# An antibody Fv against thymidylate kinase

An aspartate in a surface loop, cradled by hydrogen bonds from the antibody, was the most distinctive residue of this site on thymidylate kinase (dtmk-1) from Caenorhabditis elegans. Every structure and binding outcome here came from computation rather than experiment.

Target sequence: MATDQKRGLLIVFEGLDRSGKSTQAKRLVESINKKSTESGDASSSPSAVLQAFPDRSSSIGKLIDQYLRKEIDMDEHALHLLFSADRFSKNQMIRDNIAKGIDVICDRYCYSGVAYSLAKGLPEQWVRSSDVGLPKPDAVLFFDVSPEVAAQRGGFGEERLETATIQQKVAAVMPTLRDDAYWKTVNADGDLDSVEKNVFRIYENLDREKPFESLEKI

Starting Fv: VH: QITLKESGPTLVKPTQTLTLTCTVSGFSLSSYGVHWIRQPPGKALEWLGVIYSGGSTDYNAAFMSRLTITKDNSKNQVVLTMNNMDPVDTATYYCARKGYYGWGSYFDYWGQGTLVTVSS VL: DIQMTQSPSSLSASVGDRVTITCKASQDISDYVAWYQQKPGKAPKLLIYDASNLETGVPDRFSGSGYGTDFTFTISSLQPEDIATYFCQQYDNWPLTFGQGTKLEIK

Co-folded model of the target and the binder:
Amino acid sequence: MATDQKRGLLIVFEGLDRSGKSTQAKRLVESINKKSTESGDASSSPSAVLQAFPDRSSSIGKLIDQYLRKEIDMDEHALHLLFSADRFSKNQMIRDNIAKGIDVICDRYCYSGVAYSLAKGLPEQWVRSSDVGLPKPDAVLFFDVSPEVAAQRGGFGEERLETATIQQKVAAVMPTLRDDAYWKTVNADGDLDSVEKNVFRIYENLDREKPFESLEKI
Amino acid sequence: QITLKESGPTLVKPTQTLTLTCTVSGFSLSSYGVHWIRQPPGKALEWLGVIYSGGSTDYNAAFMSRLTITKDNSKNQVVLTMNNMDPVDTATYYCARKGYYGWGSYFDYWGQGTLVTVSS
Amino acid sequence: DIQMTQSPSSLSASVGDRVTITCKASQDISDYVAWYQQKPGKAPKLLIYDASNLETGVPDRFSGSGYGTDFTFTISSLQPEDIATYFCQQYDNWPLTFGQGTKLEIK
């Protein structure tokens, strides 16, 4: 007998470095869990969880972390596949949470993987194929930030993928991945509180009645 | 520079199928969805449906049994097909593009519209 | 479907007057309202989205406000070029629905 409980949502945050998306992902998870507690749901389980990609604490993520901190080199095709493997290593966890009615907020997903590899000049068809089979998000919140505002937010250039050249190429590629059926563009130039309010409005408006599907090609 | 333009027949007989084409310029159909909206004379605008940039569609339930929206990204064309036309379907038909920001379907660019009259 | 009841249906005013048009939604739609201007024979033009946000390039004499069910559109000082039909649109839920419009004329 099918359960009457509504499934959780898979919500992906994408955007350039220093777009504020990671802060906003954390704030959204906190807001969802706060409202659940206030409505008297005394469950020991959260109503939302945060999943960052890459997961630098996993075995796969530790290799990626070493690359990003310039401790090792690797072939760009191998790196692309490691990022994809990192996402697949969480596939079951994501599906299990969704089935339990728990929202999963991803800080980056396959769209980052595709955009960075395309920015490095890897073949497009090959790049787009490796994440086929991951769960399709209910929404992608794309954080669109001006270069001027992004530059003022600090934390620039310490890791391998944080150069201005790569970020510029990623900025050109990322919009080409858009599908406005489920991508929502967030104006990220505002202060953190105004952006947070807009993010929560998008969340509240999402449809929980759609089937939970696998990705086709991106 | 962004434009949308509706084209097709201005007169259709009852029971016939209407086909309208929206030709776009200044943006890509691979990046933006296009909506169809109509306005019967003297009445409020009615939303008909959308084709998203990825090719999926949503239709107003009141019209979905007779409505199909398709597109050809390479030709910059979106096509509305509406079967079994009736005189009450007489209206100006618009295509429109959703605004870039936010979560809602408000329309930042519209075509000029084309009047379609349904009569014998 | 969500009904948008717009009033008045027509309005005459003098240049320089403050003009107010309202829309009432049949249910709470938060602030998911847009306002459009349409001149005869022309495409609709977006003026305001999310109830109060002015679209780029729109003069600041236009404004909007409201939350929930009651929404107001204002022209602070009417200009001759503002002769048009104005209408609201909700986008809280499918199907998208529109007010019937207010025809604005100069006395």
């Amino acid at each position: 007998m099918a359960t009457d409980q509504k499934r959780g949502l898979l919500i992906v945050f994408e955007g350039l470095d220093r777009s504020g998306k990671s802060t906003q992902a954390k704030r959204l998870v906190e807001s969802i869990n706060k409202k659940s507690t206030e409505s008297g749901d005394a469950s020991s389980s959260p109503s939302a969880v945060l999943q960052a990609f890459p997961d630098r604490s996993s075995s796969i993520g530790k290799l990626i972390d070493q690359y990003l901190r310039k401790e090792i080199d690797m072939d760009e095709h191998a790196l692309h596949l490691l990022f994809s493997a990192d996402r697949f290593s969480k596939n079951q966890m994501i599906r299990d949470n969704i089935a339990k009615g728990i929202d999963v907020i991803c800080d980056r997903y396959c769209y980052s993987g595709v955009a960075y590899s395309l920015a490095k000049g890897l073949p497009e068809q090959w790049v787009r194929s490796s994440d086929v089979g991951l769960p399709k998000p209910d929404a992608v919140l794309f954080f669109d930030v001006s270069p001027e505002v992004a530059a003022q937010r600090g934390g620039f250039g310490e890791e391998r993928l944080e150069t201005a050249t790569i970020q510029q190429k990623v900025a050109a590629v990322m919009p080409t991945l858009r599908d406005d059926a489920y991508w929502k563009t967030v104006n990220a130039d505002g202060d953190l509180d105004s952006v947070e309010k807009n993010v929560f409005r998008i969340y509240e408006n999402l449809d929980r009645e759609k089937p939970f599907e696998s990705l086709e090609k991106i | 520079q962004i434009t949308l333009k509706e084209s097709g027949p201005t007169l259709v007989k009852p029971t016939q199928t209407l086909t309208l084409t929206c030709t776009v310029s200044g943006f890509s159909l691979s990046s933006y969805g296009v909506h169809w909206i109509r306005q019967p004379p003297g009445k409020a605008l009615e939303w008909l449906g959308v084709i998203y940039s990825g090719g999926s569609t949503d239709y107003n339930a009141a019209f979905m049994s007779r409505l199909t929206i398709t597109k050809d990204n390479s030709k910059n064309q979106v096509v509305l097909t509406m079967n079994n036309m009736d005189p009450v379907d007489t209206a100006t038909y618009y295509c429109a593009r959703k605004g870039y920001y936010g979560w809602g379907s408000y329309f930042d660019y519209w075509g000029q519209g084309t009047l379609v009259t349904v009569s014998s | 479907d969500i009904q948008m009841t717009q009033s008045p249906s027509s309005l005459s005013a003098s240049v320089g007057d403050r003009v107010t048009i309202t829309c009432k939604a049949s249910q709470d739609i938060s602030d998911y309202v847009a306002w459009y201007q349409q001149k005869p024979g022309k495409a609709p033009k977006l003026l305001i989205y999310d109830a109060s946000n002015l679209e780029t390039g729109v003069p600041d004499r236009f404004s909007g406000s409201g939350y929930g069910t009651d929404f107001t559109f204002t022209i602070s000082s009417l200009q001759p070029e503002d002769i048009a039909t104005y209408f609201c649109q909700q986008y809280d839920n499918w199907p998208l629905t529109f007010g019937q419009g207010t025809k604005l004329e100069i006395k």

Numbering ran sequentially along each chain, and only binder residues carry a VH or VL label.

That aspartate, target Asp180, hydrogen-bonded to VH Ser53 and the VH Gly33 backbone while VH Tyr52 lay against it. Nearby, VH Gly102 paired backbone to backbone with target strand residue Thr185. On a target helix, Ile202 met VH Trp103, and Arg201 formed salt bridges with VL Asp31 and VL Asp50.

## Trial 1

Computationally, the binder carrying VL Asn93Asp and VL Trp94Tyr bound far less favorably than the start, which was kept. Neither original CDR-L3 residue had steadily touched the target, and the variant could not be placed reliably, so contacts offered no explanation.

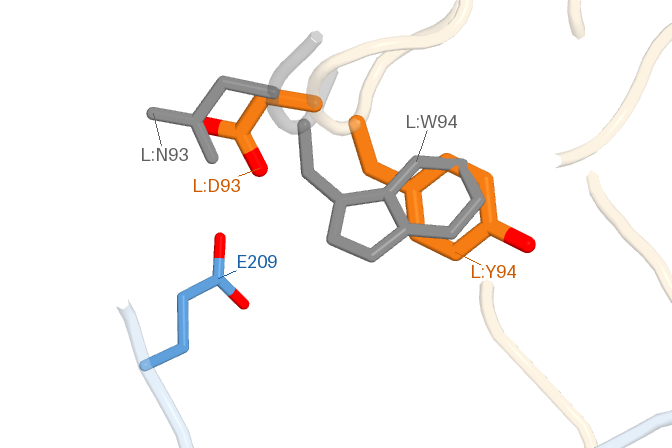
VL Asn93Asp and VL Trp94Tyr with target Glu209, showing old side chains in gray, new ones in orange and the target in blue. The close-ups each come from a single predicted structure, whose polar contacts are dashed; a bond that most other predictions lack is treated as absent in the text.

## Trial 2

VH Tyr52Trp with VH Ser53Ala brought a large predicted loss in complex formation and was dropped. No dependable binding mode emerged. Alanine lacked the hydroxyl that had engaged the target's Asp180 loop, and tryptophan may have been too bulky against Asp180 and Ala181. Either could have been responsible.

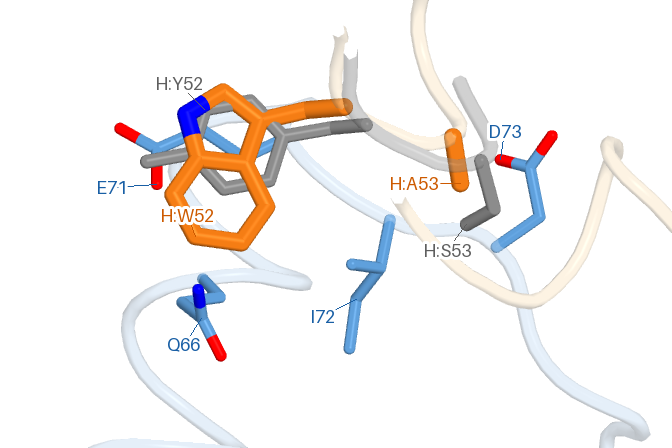
VH Ser53Ala and VH Tyr52Trp, with the old binder laid onto the new pose, beside target Gln66, Glu71, Ile72 and Asp73.

## Trial 3

Predicted affinity for the VH Tyr52Leu, VH Gly54Glu and VH Gly102His variant fell steeply, and the start stayed. The variant's placement was uncertain. The glycines had made backbone hydrogen bonds to target Asp179 and Thr185, respectively. Added side chains may have crowded those close approaches, glutamate may have repelled the acidic loop, and leucine gave up an aromatic face.

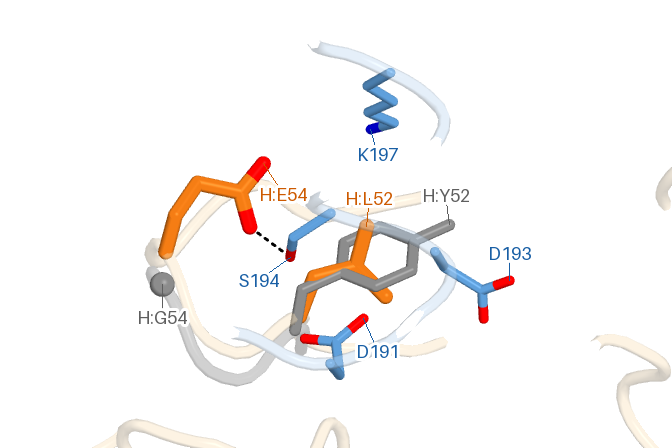
VH Tyr52Leu and VH Gly54Glu, with the old binder laid onto the new pose, beside target Asp191, Asp193, Ser194 and Lys197.

## Trial 4

With VH Ser105Asn, VL Ser30Tyr and VL Trp94Tyr, the binder was expected to bind more tightly, and all three were carried forward. In CDR-L1, VL Tyr30 reached target helix residue Glu204, where serine had made no lasting contact. Elsewhere, VH Lys98 settled against target Asp180, while VH Tyr101 left Val186.

The longer aromatic side chain plausibly helped, though the other edits, without steady contacts themselves, could have acted indirectly. The presence of VL Trp94Tyr here also made VL Asn93Asp the likelier culprit in trial 1.

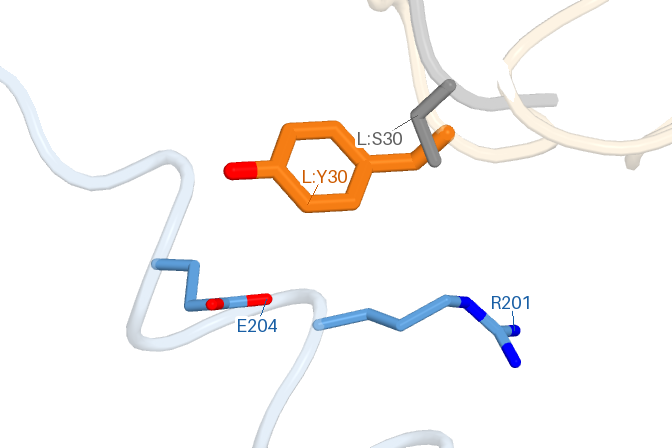
VL Ser30Tyr with target Arg201 and Glu204.

## Trial 5

In the model, the binder carrying VH Asn105Ser and VL Thr56Arg bound far less favorably than the best design so far and was discarded. Neither position, in CDR-H3 and CDR-L2 respectively, engaged the target before or after. VH Tyr100 lost its packing against target Arg178, suggesting an indirect effect.

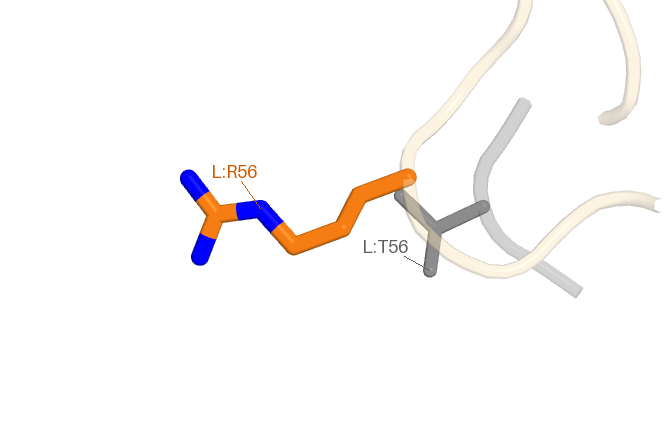
VL Thr56Arg, with no target residue near enough to draw.

## Trial 6

Pairing VH Asn105Ser with VL Asn53Tyr meant a predicted loss in binding, so neither was kept. Old and new side chains alike made no stable target contact, although VL Tyr67 slipped off target Arg201.

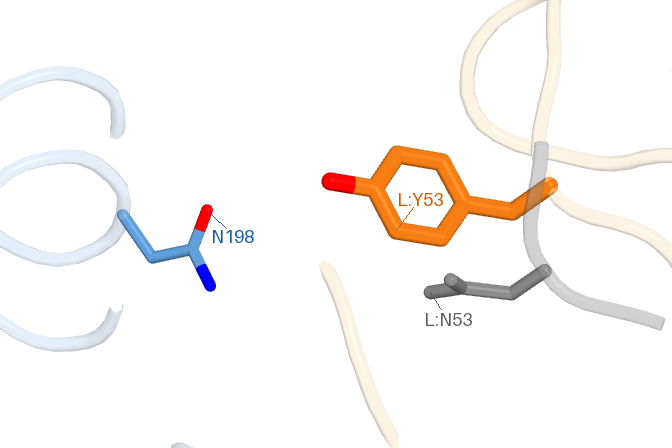
VL Asn53Tyr with target Asn198.

## Trial 7

Predicted affinity for the VH Asp58Glu and VH Asn105Ser variant went down, leaving the trial 4 design in place. Both positions remained out of steady contact. VH Lys98 left target Asp180 and approached the like-charged Arg178, and VL Tyr67 lost Arg201. These shifts perhaps outweighed a VH Ser31 hydrogen bond to the target's Pro175 backbone and a regained VL Asp50 salt bridge to Arg201.

Trials 5 to 7 shared VH Asn105Ser, implicating serine there, possibly through loop shape, but never isolating it.

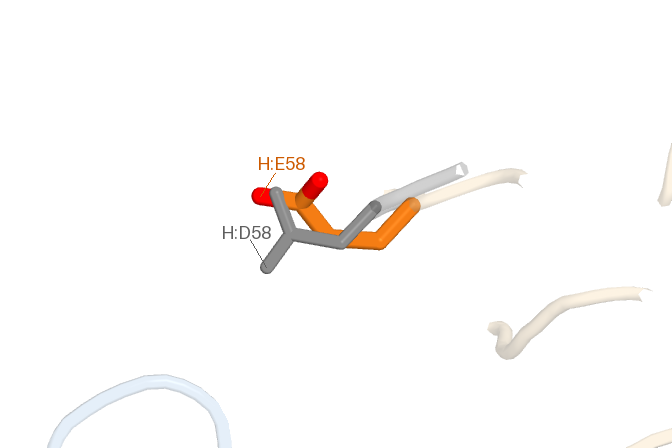
VH Asp58Glu, with no target residue within drawing range.

## Trial 8

With VH His35Asn, VL Tyr91His and VL Asp92Asn, tighter binding was expected, and this became the best design so far. VL Asp92 had only grazed target Asn205, whereas the new CDR-L3 amide hydrogen-bonded to that helix residue. The other edited positions had no steady partner before or after. Target Arg201 gained the VL Asp50 salt bridge and lost VL Tyr67. No single edit could claim the gain.

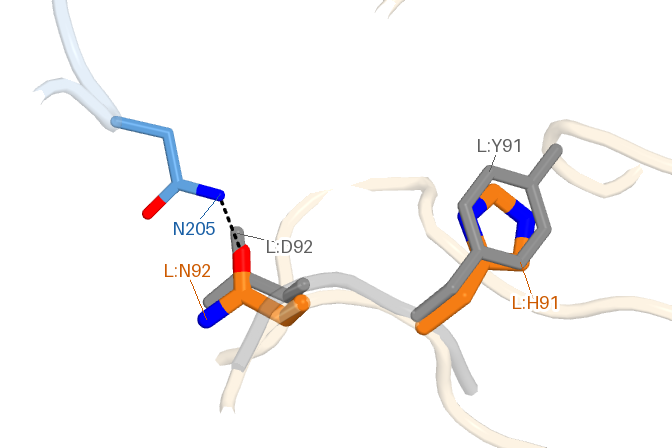
VL Asp92Asn and VL Tyr91His with target Asn205.

## Trial 9

Computationally, the binder carrying VH Asn105Asp, VL Asn53Tyr and VL Asn92Asp bound comparably to the best design so far and was not adopted. VL Asp92 kept the hydrogen bond to target Asn205, whose amide can donate to either side chain. The other edits made no firm contact, and new links from VL Tyr30 and VL Tyr32 to Asn205 yielded no net benefit.

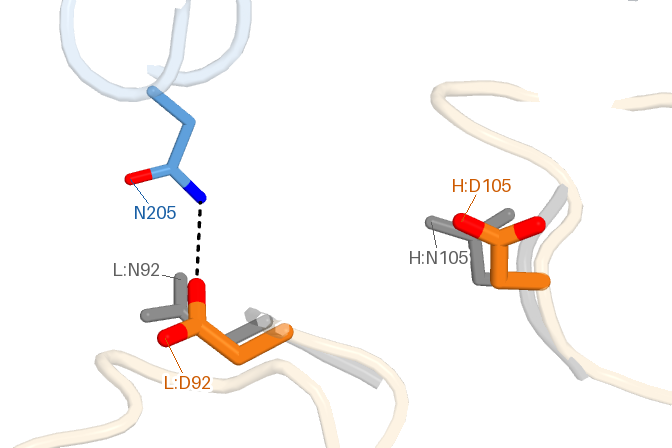
VL Asn92Asp and VH Asn105Asp with target Asn205.

## Trial 10

VH Ser31Thr with VL Asn92Asp made essentially no difference to predicted binding, and both were set aside. The CDR-H1 residue bonded to target Arg178 through its backbone, which threonine could do equally well. VL Asp92 held target Asn205 and added a backbone hydrogen bond to it.

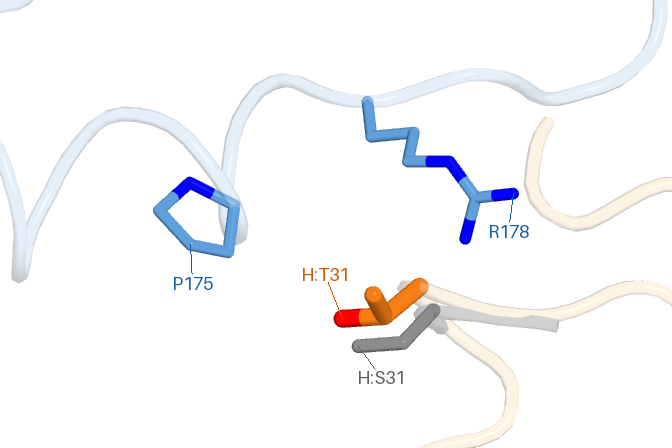
VH Ser31Thr with target Pro175 and Arg178.

## Trial 11

Predicted affinity for the VH Asn105Asp, VL Asn53Tyr and VL Leu96Trp variant rose slightly, and all three were kept. VL Tyr53 now brushed target Asn198, while the other positions still lacked steady contacts. VH Tyr101 took over from VH Tyr100 in hydrogen-bonding to target Asp144 and also packed against it, while Arg201 lost VL Tyr32 packing and the VL Asp50 salt bridge. The small gain may have reflected this rearrangement.

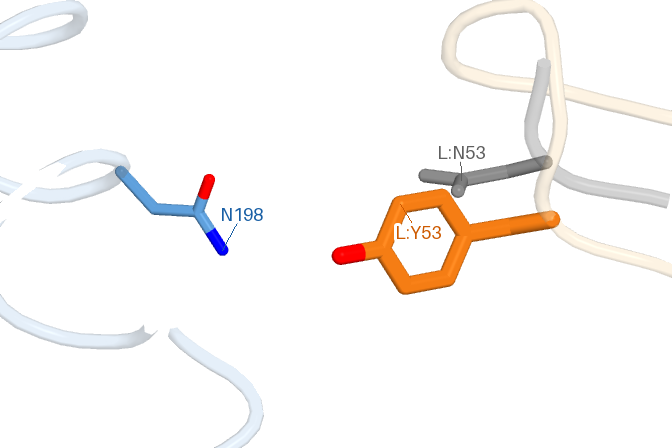
VL Asn53Tyr with target Asn198.

## Trial 12

With VH Asp58Arg alone, the binder was expected to bind about as tightly, so aspartate stayed. Neither side chain engaged the target, which probably explained why this CDR-H2 position tolerated a charge reversal.

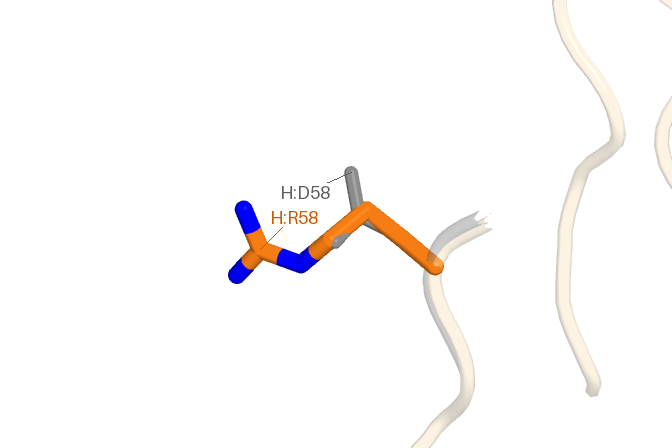
VH Asp58Arg, with no target residue close enough to show.

## Trial 13

As modelled, the binder carrying VH Asp58Arg, VL Tyr53Asn and VL Tyr94Phe bound much like the best design so far, which was retained. The faint touch of VL Tyr53 on target Asn198 vanished, suggesting it had mattered little, and the other positions stayed disengaged. Elsewhere, VL Asp31 and VL Tyr32 gained packing against target Arg201.

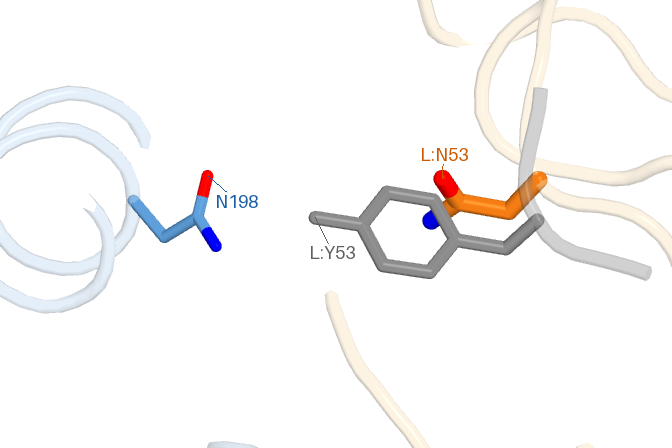
VL Tyr53Asn with target Asn198.

## Trial 14

VL Asn92Asp alone left predicted complex formation about the same, and asparagine stayed. Both side chains hydrogen-bonded to target Asn205. This suggested that removing the charge had not by itself driven the gain in trial 8, although the surrounding sequence had since changed.

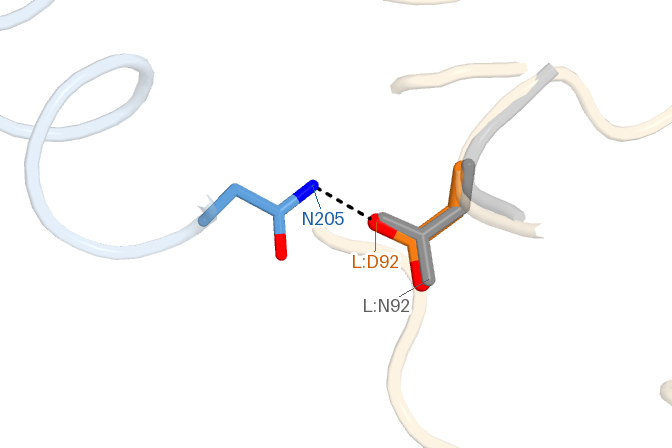
VL Asn92Asp with target Asn205.

## What the predictions favored

The overall best came from trial 11, with a confidently modelled interface and far better predicted binding than the start. It carried His35Asn and Ser105Asp in VH, and Ser30Tyr, Asn53Tyr, Tyr91His, Asp92Asn, Trp94Tyr and Leu96Trp in VL.

Final Fv: VH: QITLKESGPTLVKPTQTLTLTCTVSGFSLSSYGVNWIRQPPGKALEWLGVIYSGGSTDYNAAFMSRLTITKDNSKNQVVLTMNNMDPVDTATYYCARKGYYGWGDYFDYWGQGTLVTVSS VL: DIQMTQSPSSLSASVGDRVTITCKASQDIYDYVAWYQQKPGKAPKLLIYDASYLETGVPDRFSGSGYGTDFTFTISSLQPEDIATYFCQQHNNYPWTFGQGTKLEIK

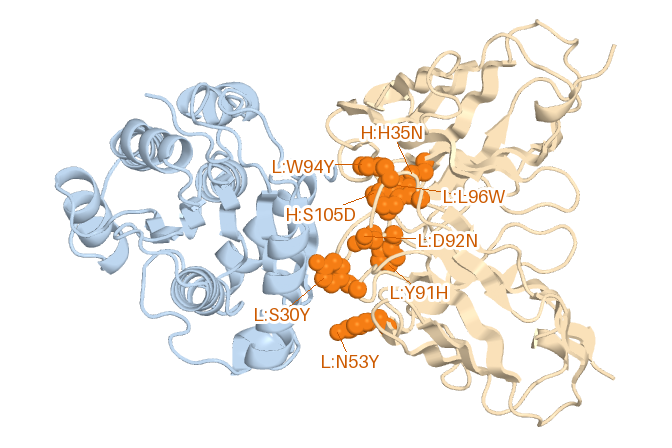
The final complex, with the target pale blue, the binder pale orange and side chains that differ from the start as orange spheres.

At the target's Asp180 loop, the predictions favored keeping the ring of VH Tyr52, the hydroxyl of VH Ser53 and the compact VH Gly33 and VH Gly54. Along the target strand, the favored design paired VH Gly102 with Thr185 amid aromatics never themselves edited: VH Tyr100, VH Tyr101 and VH Trp103, the last lying against Lys184, Ile202, Asn205 and Leu206.

On the target helix, the favored arrangement offered Arg201 an acid and an aromatic, VL Asp31 and VL Tyr30, and offered Asn205 either asparagine or aspartate at VL 92. On the evidence of combined edits only, the predictions argued against serine at VH 105, aspartate at VL 93, and disturbing VH Tyr52, VH Ser53 or the glycines at VH 54 and VH 102.